# Mutating an antibody Fv against a MoaF-related protein

The starting design is an antibody Fv, modelled with its VH loops lying across the strands of the target, a MoaF-related domain-containing protein from Pseudomonadota.

Target sequence: MSNKDFPGLGLRYLADYGEFAFHVDFSADGRTLRWADAKAVDFDAAATTETYSATQIRPGVFWVTWKEADGITVSHAEDFENEKIYAAITIPDQDFITVTGRWIKLN

Starting design: VH: EVKLVESGGGLVQPGGSLRLACATSGFRFVYRGFSWVRQPPGKALEWLGFIKAVLMGETTEYSASVKGRFTISRDNSQSSLYLQMNTLRAEDSATYYCARMLSLKTNFLEYWGQGTLVTVSA VL: DIVMTQSPSSLAVSAGEKVTMNCKSSQSLFSSKDQKNALAWYQQKPGQSPKLLIYWASTRASGVPDRFTGSGSGTDFALTISSVQAEDLAVYYCKQSYNGNTFGGGTKLEIK

Backbone model:
């Protein structure tokens, strides 16, 4: 399904968790996102592509989820209105991480 | 297939420097932390330090035996980690291994490379 | 610094026998946060890199045969091999990761 009403389409965001940060780049067609460490010198070389789903929770707040090839799951609450992000990341059989940060438009 | 390959070992004079690399493949590098471990010929394993995953702030910790002389770094775009060794001494002669931490928070070493030999001699 | 002492330094047994080797730490390895002991066992066969056998004192790593059992808590830990096989010829290391990271001196297992 296309994520047509998702406000991030065709845009790049900074997910800034303080001690670490990522750039997240959403395709214009709403099918995929790319992400890489915010410190990467060459985003295109460093980026990983994932197919995502976005669901509106309320105006300006989206639940964004994806599963990675190795079974890692990512769940974001992306608050475009207040510039906040809440993330849960599950690494199968190993780790479960919850982290909160800033959600800043870069372009 | 998870793969770790050390390189950069060799012969070096006391007081010299050497940089080891560990090239990785078969997993998402940014989600993993790594340790360096050495083993002098015929002797026990010695943990040297770790670097945590990106999600853990890439923090480092070192053993007392190498702190101040050795530096661990990572290049997430190249899926590689490095060990910079300065002010080398004869007792630093060993096989050097990189190893992937089992989880983000704990230093249980799940996958190991084959090792690279460093010899420090006059 | 936490000191890790392994005993015996070496031993030799016949195939099929039960083996227990010990690892003692200078202070408790029990993590109140994780409710587990930060102790692992590694196997290093001749000419090979180490392999993780046991973590959290008693959890077998993936692919490790069930003849390998880790036990103990606090400062006293043991690795037991219930029926030793020829392929178990190796040096076995314990490692604490409670505060810093320290390997023990190793126990060399030989098969008669």
């Amino acid at each position: 399904m296309s994520n047509k009403d998702f406000p991030g389409l065709g845009l790049r965001y900074l997910a800034d968790y303080g001690e670490f940060a990522f750039h997240v780049d959403f395709s214009a067609d709403g099918r995929t996102l790319r992400w890489a460490d915010a410190k990467a010198v060459d985003f295109d070389a460093a980026a990983t592509t994932e197919t995502y789903s976005a669901t509106q929770i309320r105006p300006g707040v989206f639940w964004v989820t994806w599963k990675e090839a190795d079974g890692i799951t990512v769940s974001h609450a992306e608050d475009f209105e207040n510039e906040k992000i809440y993330a849960a990341i599950t690494i199968p059989d190993q780790d479960f991480i919850t982290v909160t940060g800033r959600w800043i438009k870069l372009n | 297939e998870v793969k770790l390959v050390e390189s950069g070992g060799g012969l070096v004079q006391p007081g010299g420097s050497l940089r080891l690399a560990c090239a990785t493949s078969g997993f998402r590098f940014v989600y993993r932390g790594f340790s360096w471990v050495r083993q002098p010929p015929g002797k026990a394993l010695e943990w040297l330090g770790f670097i945590k995953a990106v999600l853990m702030g890439e923090t480092t910790e070192y053993s007392a035996s190498v702190k101040g002389r050795f530096t661990i770094s990572r290049d997430n775009s190249q899926s590689s980690l490095y060990l910079q060794m300065n002010t080398l001494r004869a007792e630093d002669s060993a096989t050097y291994y990189c190893a992937r931490m089992l989880s983000l928070k704990t230093n249980f070493l799940e996958y190991w490379g084959q090792g690279t030999l460093v010899t420090v001699s006059a | 610094d936490i000191v890790m002492t392994q005993s015996p330094s070496s031993l030799a047994v016949s195939a099929g026998e039960k083996v227990t080797m010990n690892c003692k730490s200078s202070q408790s390895l029990f993590s109140s946060k994780d409710q587990k002991n930060a102790l692992a066992w590694y196997q290093q066969k001749p000419g090979q890199s180490p392999k993780l056998l046991i973590y959290w004192a008693s959890t077998r790593a993936s692919g490790v045969p069930d003849r390998f059992t880790g036990s103990g808590s606090g400062t006293d830990f043991a690795l037991t091999i219930s029926s030793v096989q020829a392929e178990d010829l190796a040096v076995y290391y314990c490692k604490q990761s409670y505060n810093g990271n320290t390997f023990g001196g190793g126990t060399k297992l030989e098969i008669k």

Residues are numbered sequentially along each chain, not by an antibody scheme. Binder residues are marked VH or VL, and unmarked residues belong to the target. All structures, and all gains or losses in binding, are computed rather than measured.

In CDR-H1, VH R28 forms salt bridges with E50 and E68, VH V30 rests on W35, and VH Y31 lies against W35, I72 and I91 while hydrogen-bonding to E68. In CDR-H2, VH V54 meets F22, and VH L55 covers F20, F22 and I89. In CDR-H3, VH L104 sits against I91, D95 and I97, with a backbone hydrogen bond to D95.

Each round mutates the best design so far, called the parent, and is compared with it.

## Round 1: VH Y31N and L104I

With VH Y31N and L104I, the modelled interaction gets weaker. The variant cannot be placed reliably, so its contacts are unknown. Asparagine lacks the ring that lies against W35, I72 and I91, and isoleucine branches closer to the backbone than leucine. Either could spoil the fit.

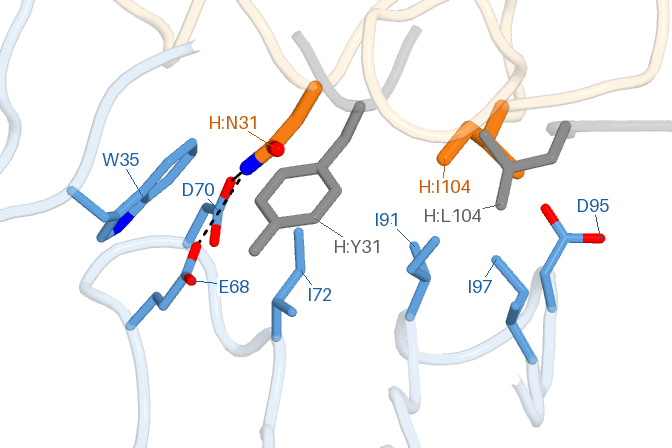
VH Y31N and L104I near W35, E68, I91 and I97, with old side chains gray, new ones orange and target residues blue. In every panel, a dashed line is a polar contact in that particular model; the text goes by what most predictions agree on, which may be fewer bonds.

## Round 2: VH G57L, S103K and L104Y

The combination of VH G57L, S103K and L104Y ranks far worse, and its placement is uncertain. In the parent, VH G57 only grazes E19 and F20, and VH S103 grazes Q94 and D95. All three replacements add bulk, so crowding is plausible, though no single mutation can be blamed.

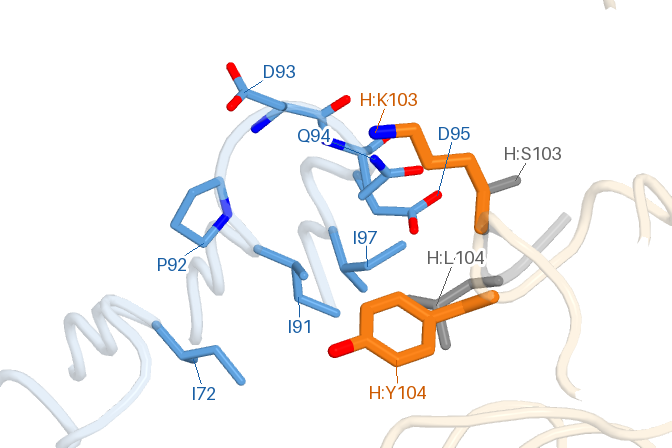
VH L104Y and S103K near I91, Q94, D95 and I97, with the variant overlaid on the parent's pose.

## Round 3: VH L102P

VH L102P makes the design less likely to bind, by the model. The leucine leans on Q94, while the proline variant has no dependable pose. Proline removes a backbone NH and restricts the chain, which may distort CDR-H3.

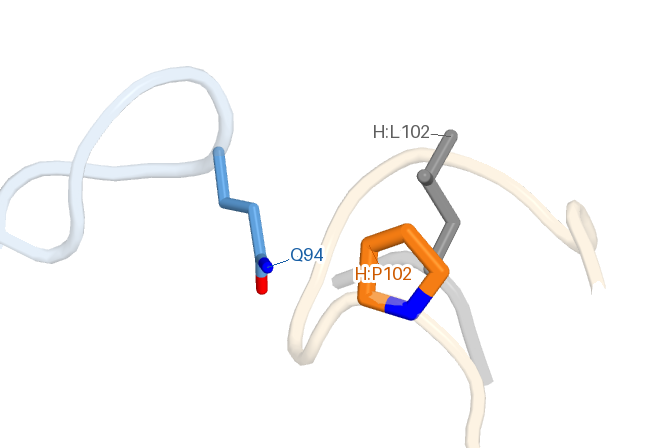
VH L102P beside Q94.

## Round 4: VH L55P and S103N

Together, VH L55P and S103N rank worse, and the model cannot settle on a pose. Proline probably cannot replace the leucine's reach across F20, F22 and I89, though the asparagine in CDR-H3 may also contribute.

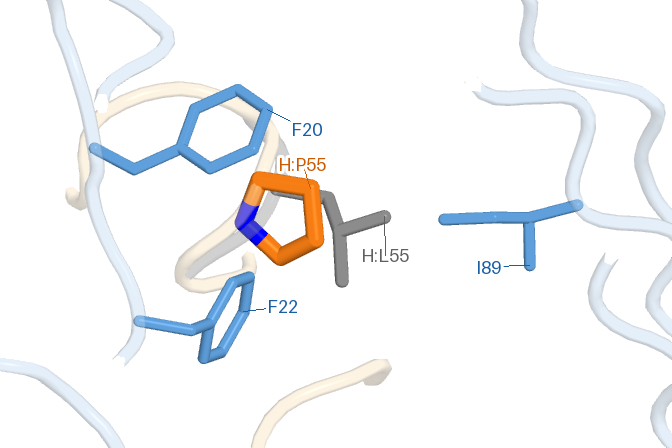
VH L55P near F20, F22 and I89, with the variant overlaid on the parent's pose.

## Round 5: VH R28K and S103G

VH R28K with S103G weakens the modelled interaction. Lysine keeps the salt bridges to E50 and E68 and adds contact with T48, while glycine, like serine, only brushes Q94 and D95. VH Y31, however, loses touch with I91, which may explain why preserving the charge is not enough.

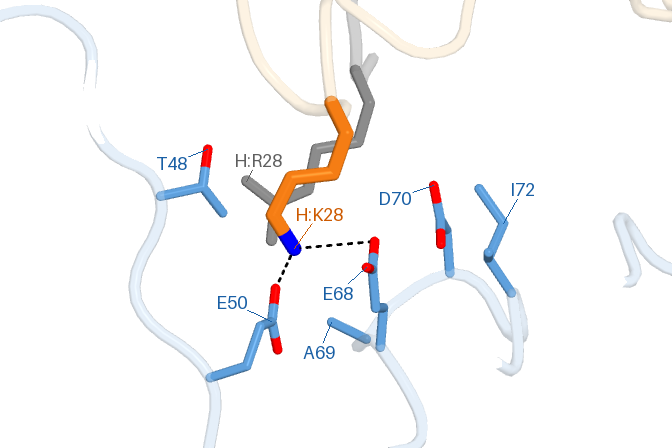
VH R28K among T48, E50 and E68.

## Round 6: VH G57I

On its own, VH G57I ranks worse. Isoleucine presses against E19 and F20, which glycine only skims, so the contacts do not explain the loss. CDR-H2 may need glycine's backbone freedom here.

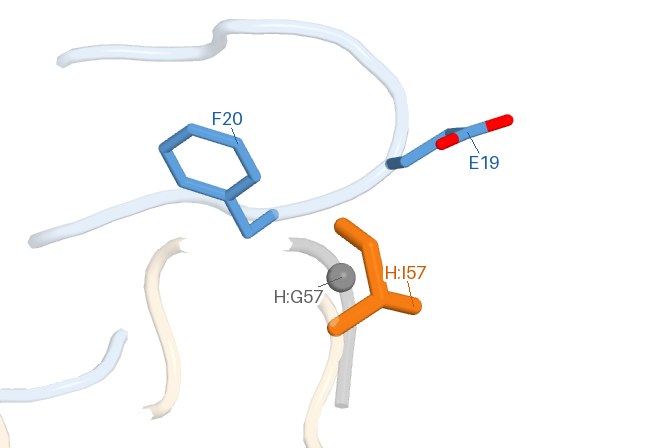
VH G57I beside E19 and F20.

## Round 7: VH E58L and L104F

The model finds binding less likely with VH E58L and L104F. Leucine at VH 58 removes a like-charge pairing with D37, but gives up a salt bridge to K39 and hardly reaches D37. Phenylalanine at VH 104 keeps the contacts with D95 and I97 but loses I91. Either loss could matter.

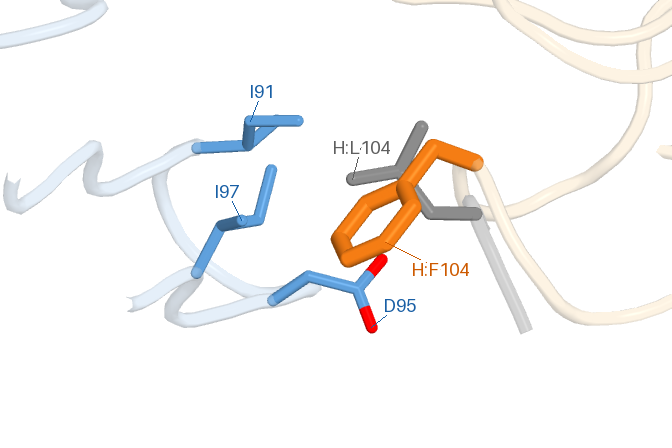
VH L104F near I91, D95 and I97.

## Round 8: VH V54I and VL N101Q

With VH V54I and VL N101Q, the modelled interaction gets stronger. The longer isoleucine keeps F22 and also reaches D37, whereas neither residue at VL 101, in CDR-L3, holds a contact with the target. Elsewhere, VH R28 gains contact with D70, and framework residue VH N76 loses its hydrogen bond to D37. Fuller packing is a plausible cause, but this round does not separate the mutations. Both carry forward.

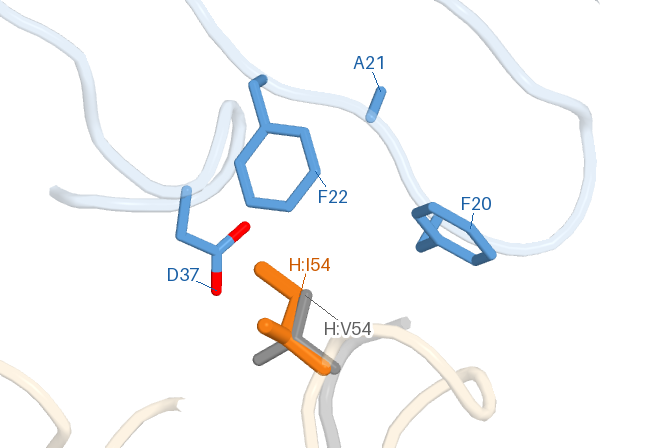
VH V54I near F22 and D37.

## Round 9: VH R32G

VH R32G ranks about the same. Neither side chain at this CDR-H1 position engages the target consistently. VH L102 gains a backbone hydrogen bond to Q94 while VH R28 loses D70, perhaps an even trade. The parent stays.

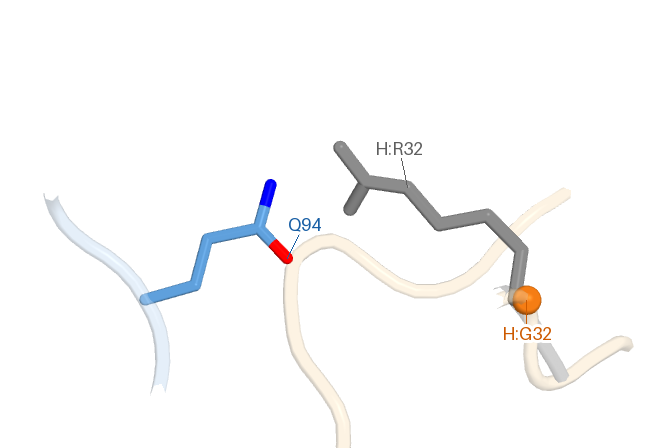
VH R32G, with Q94 drawn.

## Round 10: VH R28Q, E58Y and L102K

VH R28Q, E58Y and L102K together rank better. At VH 28, the parent's salt bridge to E50 gives way to a glutamine that lies against E68 and hydrogen-bonds to it, with a backbone hydrogen bond to D70. At VH 58, tyrosine gives up the K39 salt bridge but replaces the like-charge pairing with packing and a hydrogen bond to D37. VH K102 only brushes D93 and Q94.

Neutral donors appear to suit these acidic residues, although the credit cannot be divided. All three mutations join the parent.

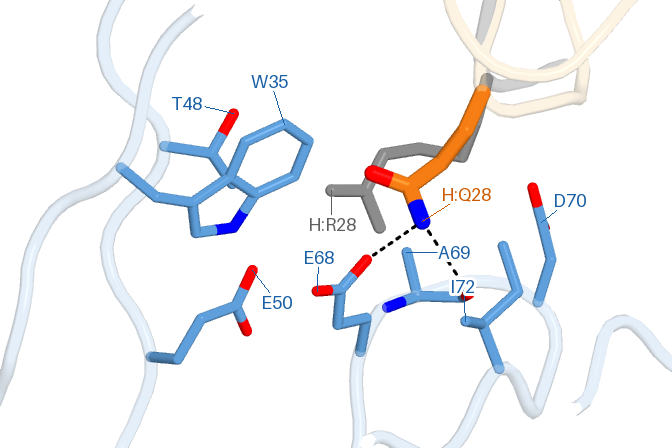
VH R28Q near E50, E68 and D70.

## Round 11: VH R32G

In this parent, VH R32G makes binding more likely, by the model. The arginine now has a hydrogen bond to Q94, which glycine gives up, and VH S103 settles against Q94 instead. Removing the long side chain may let CDR-H3 sit closer. The mutation was neutral in round 9, so its effect seems to depend on its surroundings. It carries forward.

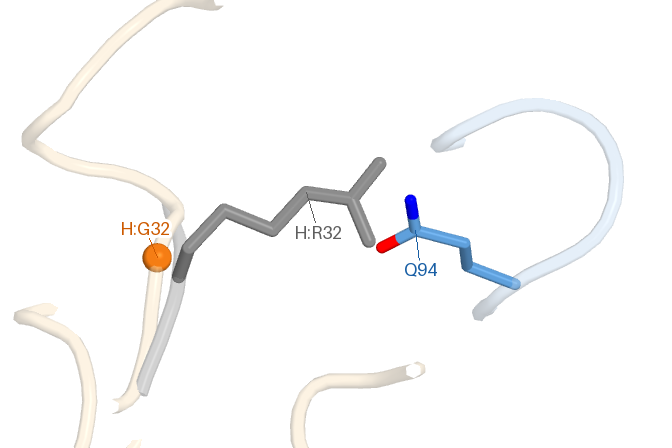
VH R32G and target residue Q94.

## Round 12: VH Y31D

VH Y31D leaves the modelled interaction far weaker, with no trustworthy pose. Aspartate removes the ring that meets W35, I72 and I91, and would put a negative charge near the tyrosine's hydrogen-bond partner, E68. This single mutation shows how much the prediction depends on VH 31.

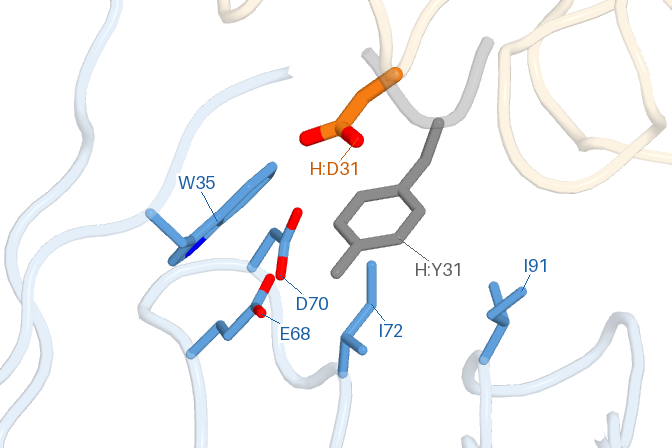
VH Y31D near W35, E68, I72 and I91.

## Round 13: VL Q101N

Reverting with VL Q101N leaves the ranking essentially unchanged. Neither amide makes lasting contact with the target, which suggests that VH V54I drove the gain in round 8. The parent keeps its glutamine.

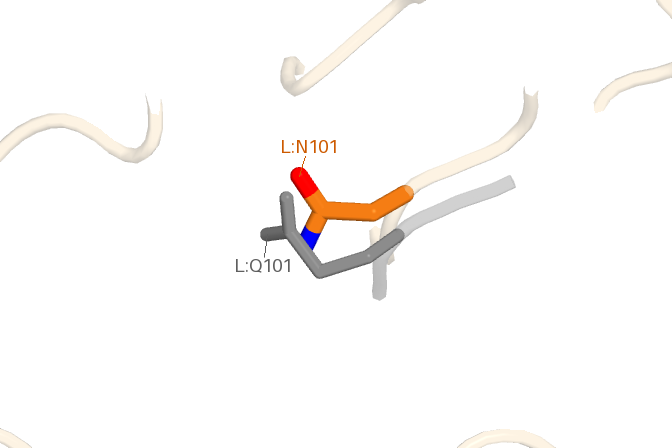
VL Q101N, with no target residue close enough to draw.

## Round 14: VH G26S, Q28R and I54V

VH G26S, Q28R and I54V rank far worse. VH 26, in CDR-H1, stays clear of the target either way. Arginine at VH 28 forms salt bridges with E50 and E68, touches I72 and keeps the backbone bond to D70, but loses glutamine's hydrogen bond to the A69 backbone. Valine at VH 54 keeps F22 and loses D37. The salt bridges apparently do not offset these losses, though serine could also strain the loop.

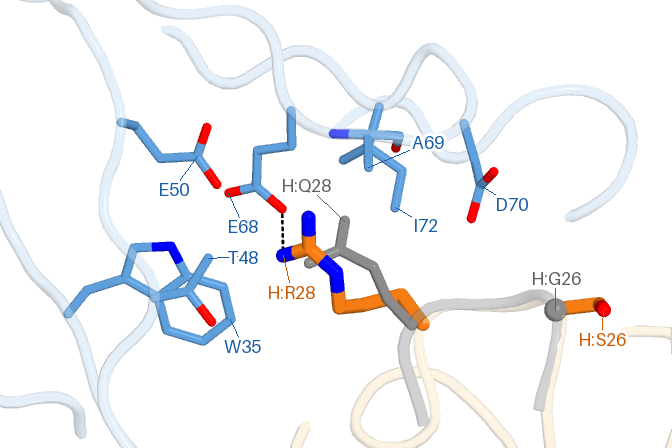
VH Q28R and G26S, with E50, E68, A69 and D70 among the target residues drawn.

## Round 15: VH I54K and L104N

By the model, VH I54K with L104N is far less likely to bind, and its pose is unresolved. Lysine brings charge to where isoleucine meets F22 and D37, and asparagine brings a polar group to I91 and I97. Both probably sacrifice hydrophobic packing.

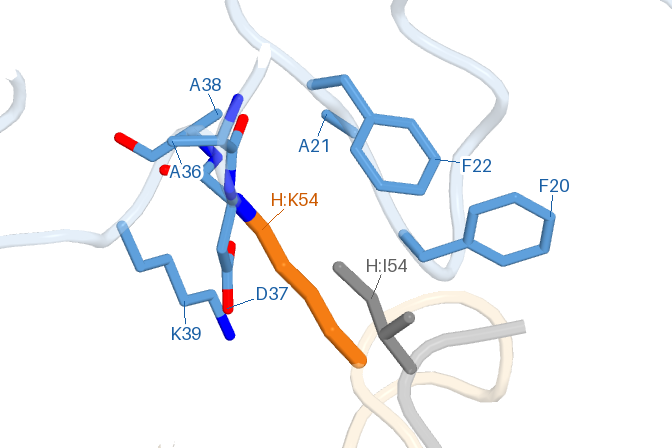
VH I54K near F22 and D37, with the variant overlaid on the parent's pose.

## The final design

The best design comes from round 11 and carries VH R28Q, R32G, V54I, E58Y and L102K, plus VL N101Q. It ranks far better than the start, and its interface is predicted with confidence.

Final design: VH: EVKLVESGGGLVQPGGSLRLACATSGFQFVYGGFSWVRQPPGKALEWLGFIKAILMGYTTEYSASVKGRFTISRDNSQSSLYLQMNTLRAEDSATYYCARMKSLKTNFLEYWGQGTLVTVSA VL: DIVMTQSPSSLAVSAGEKVTMNCKSSQSLFSSKDQKNALAWYQQKPGQSPKLLIYWASTRASGVPDRFTGSGSGTDFALTISSVQAEDLAVYYCKQSYNGQTFGGGTKLEIK

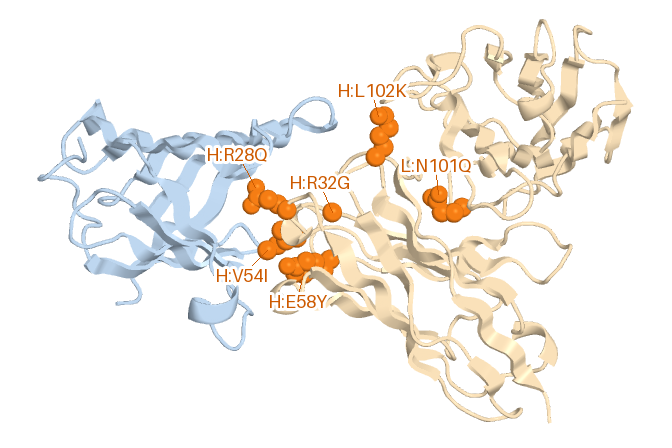
The final complex, with the target pale blue, the binder pale orange and side chains that differ from the start as orange spheres.

## What the target wants

The predictions favor hydrophobic VH side chains on the target's strands: tyrosine at VH 31 against W35, I72 and I91, valine at VH 30 on W35, isoleucine at VH 54 on F22, and leucines at VH 55 and 104 on the F20/F22/I89 and I91/I97 patches. For the acidic residues they favor neutral hydrogen-bond donors, with VH Y31 and Q28 at E68 and VH Y58 at D37. Glycine is preferred at VH 57 and, in the final setting, at VH 32.

The predictions disfavor aspartate at VH 31, isoleucine at VH 57 and proline at VH 102. Every variant that replaces VH L55 or L104 also ranks worse, though always alongside other mutations. An added contact or salt bridge does not by itself ensure stronger predicted binding.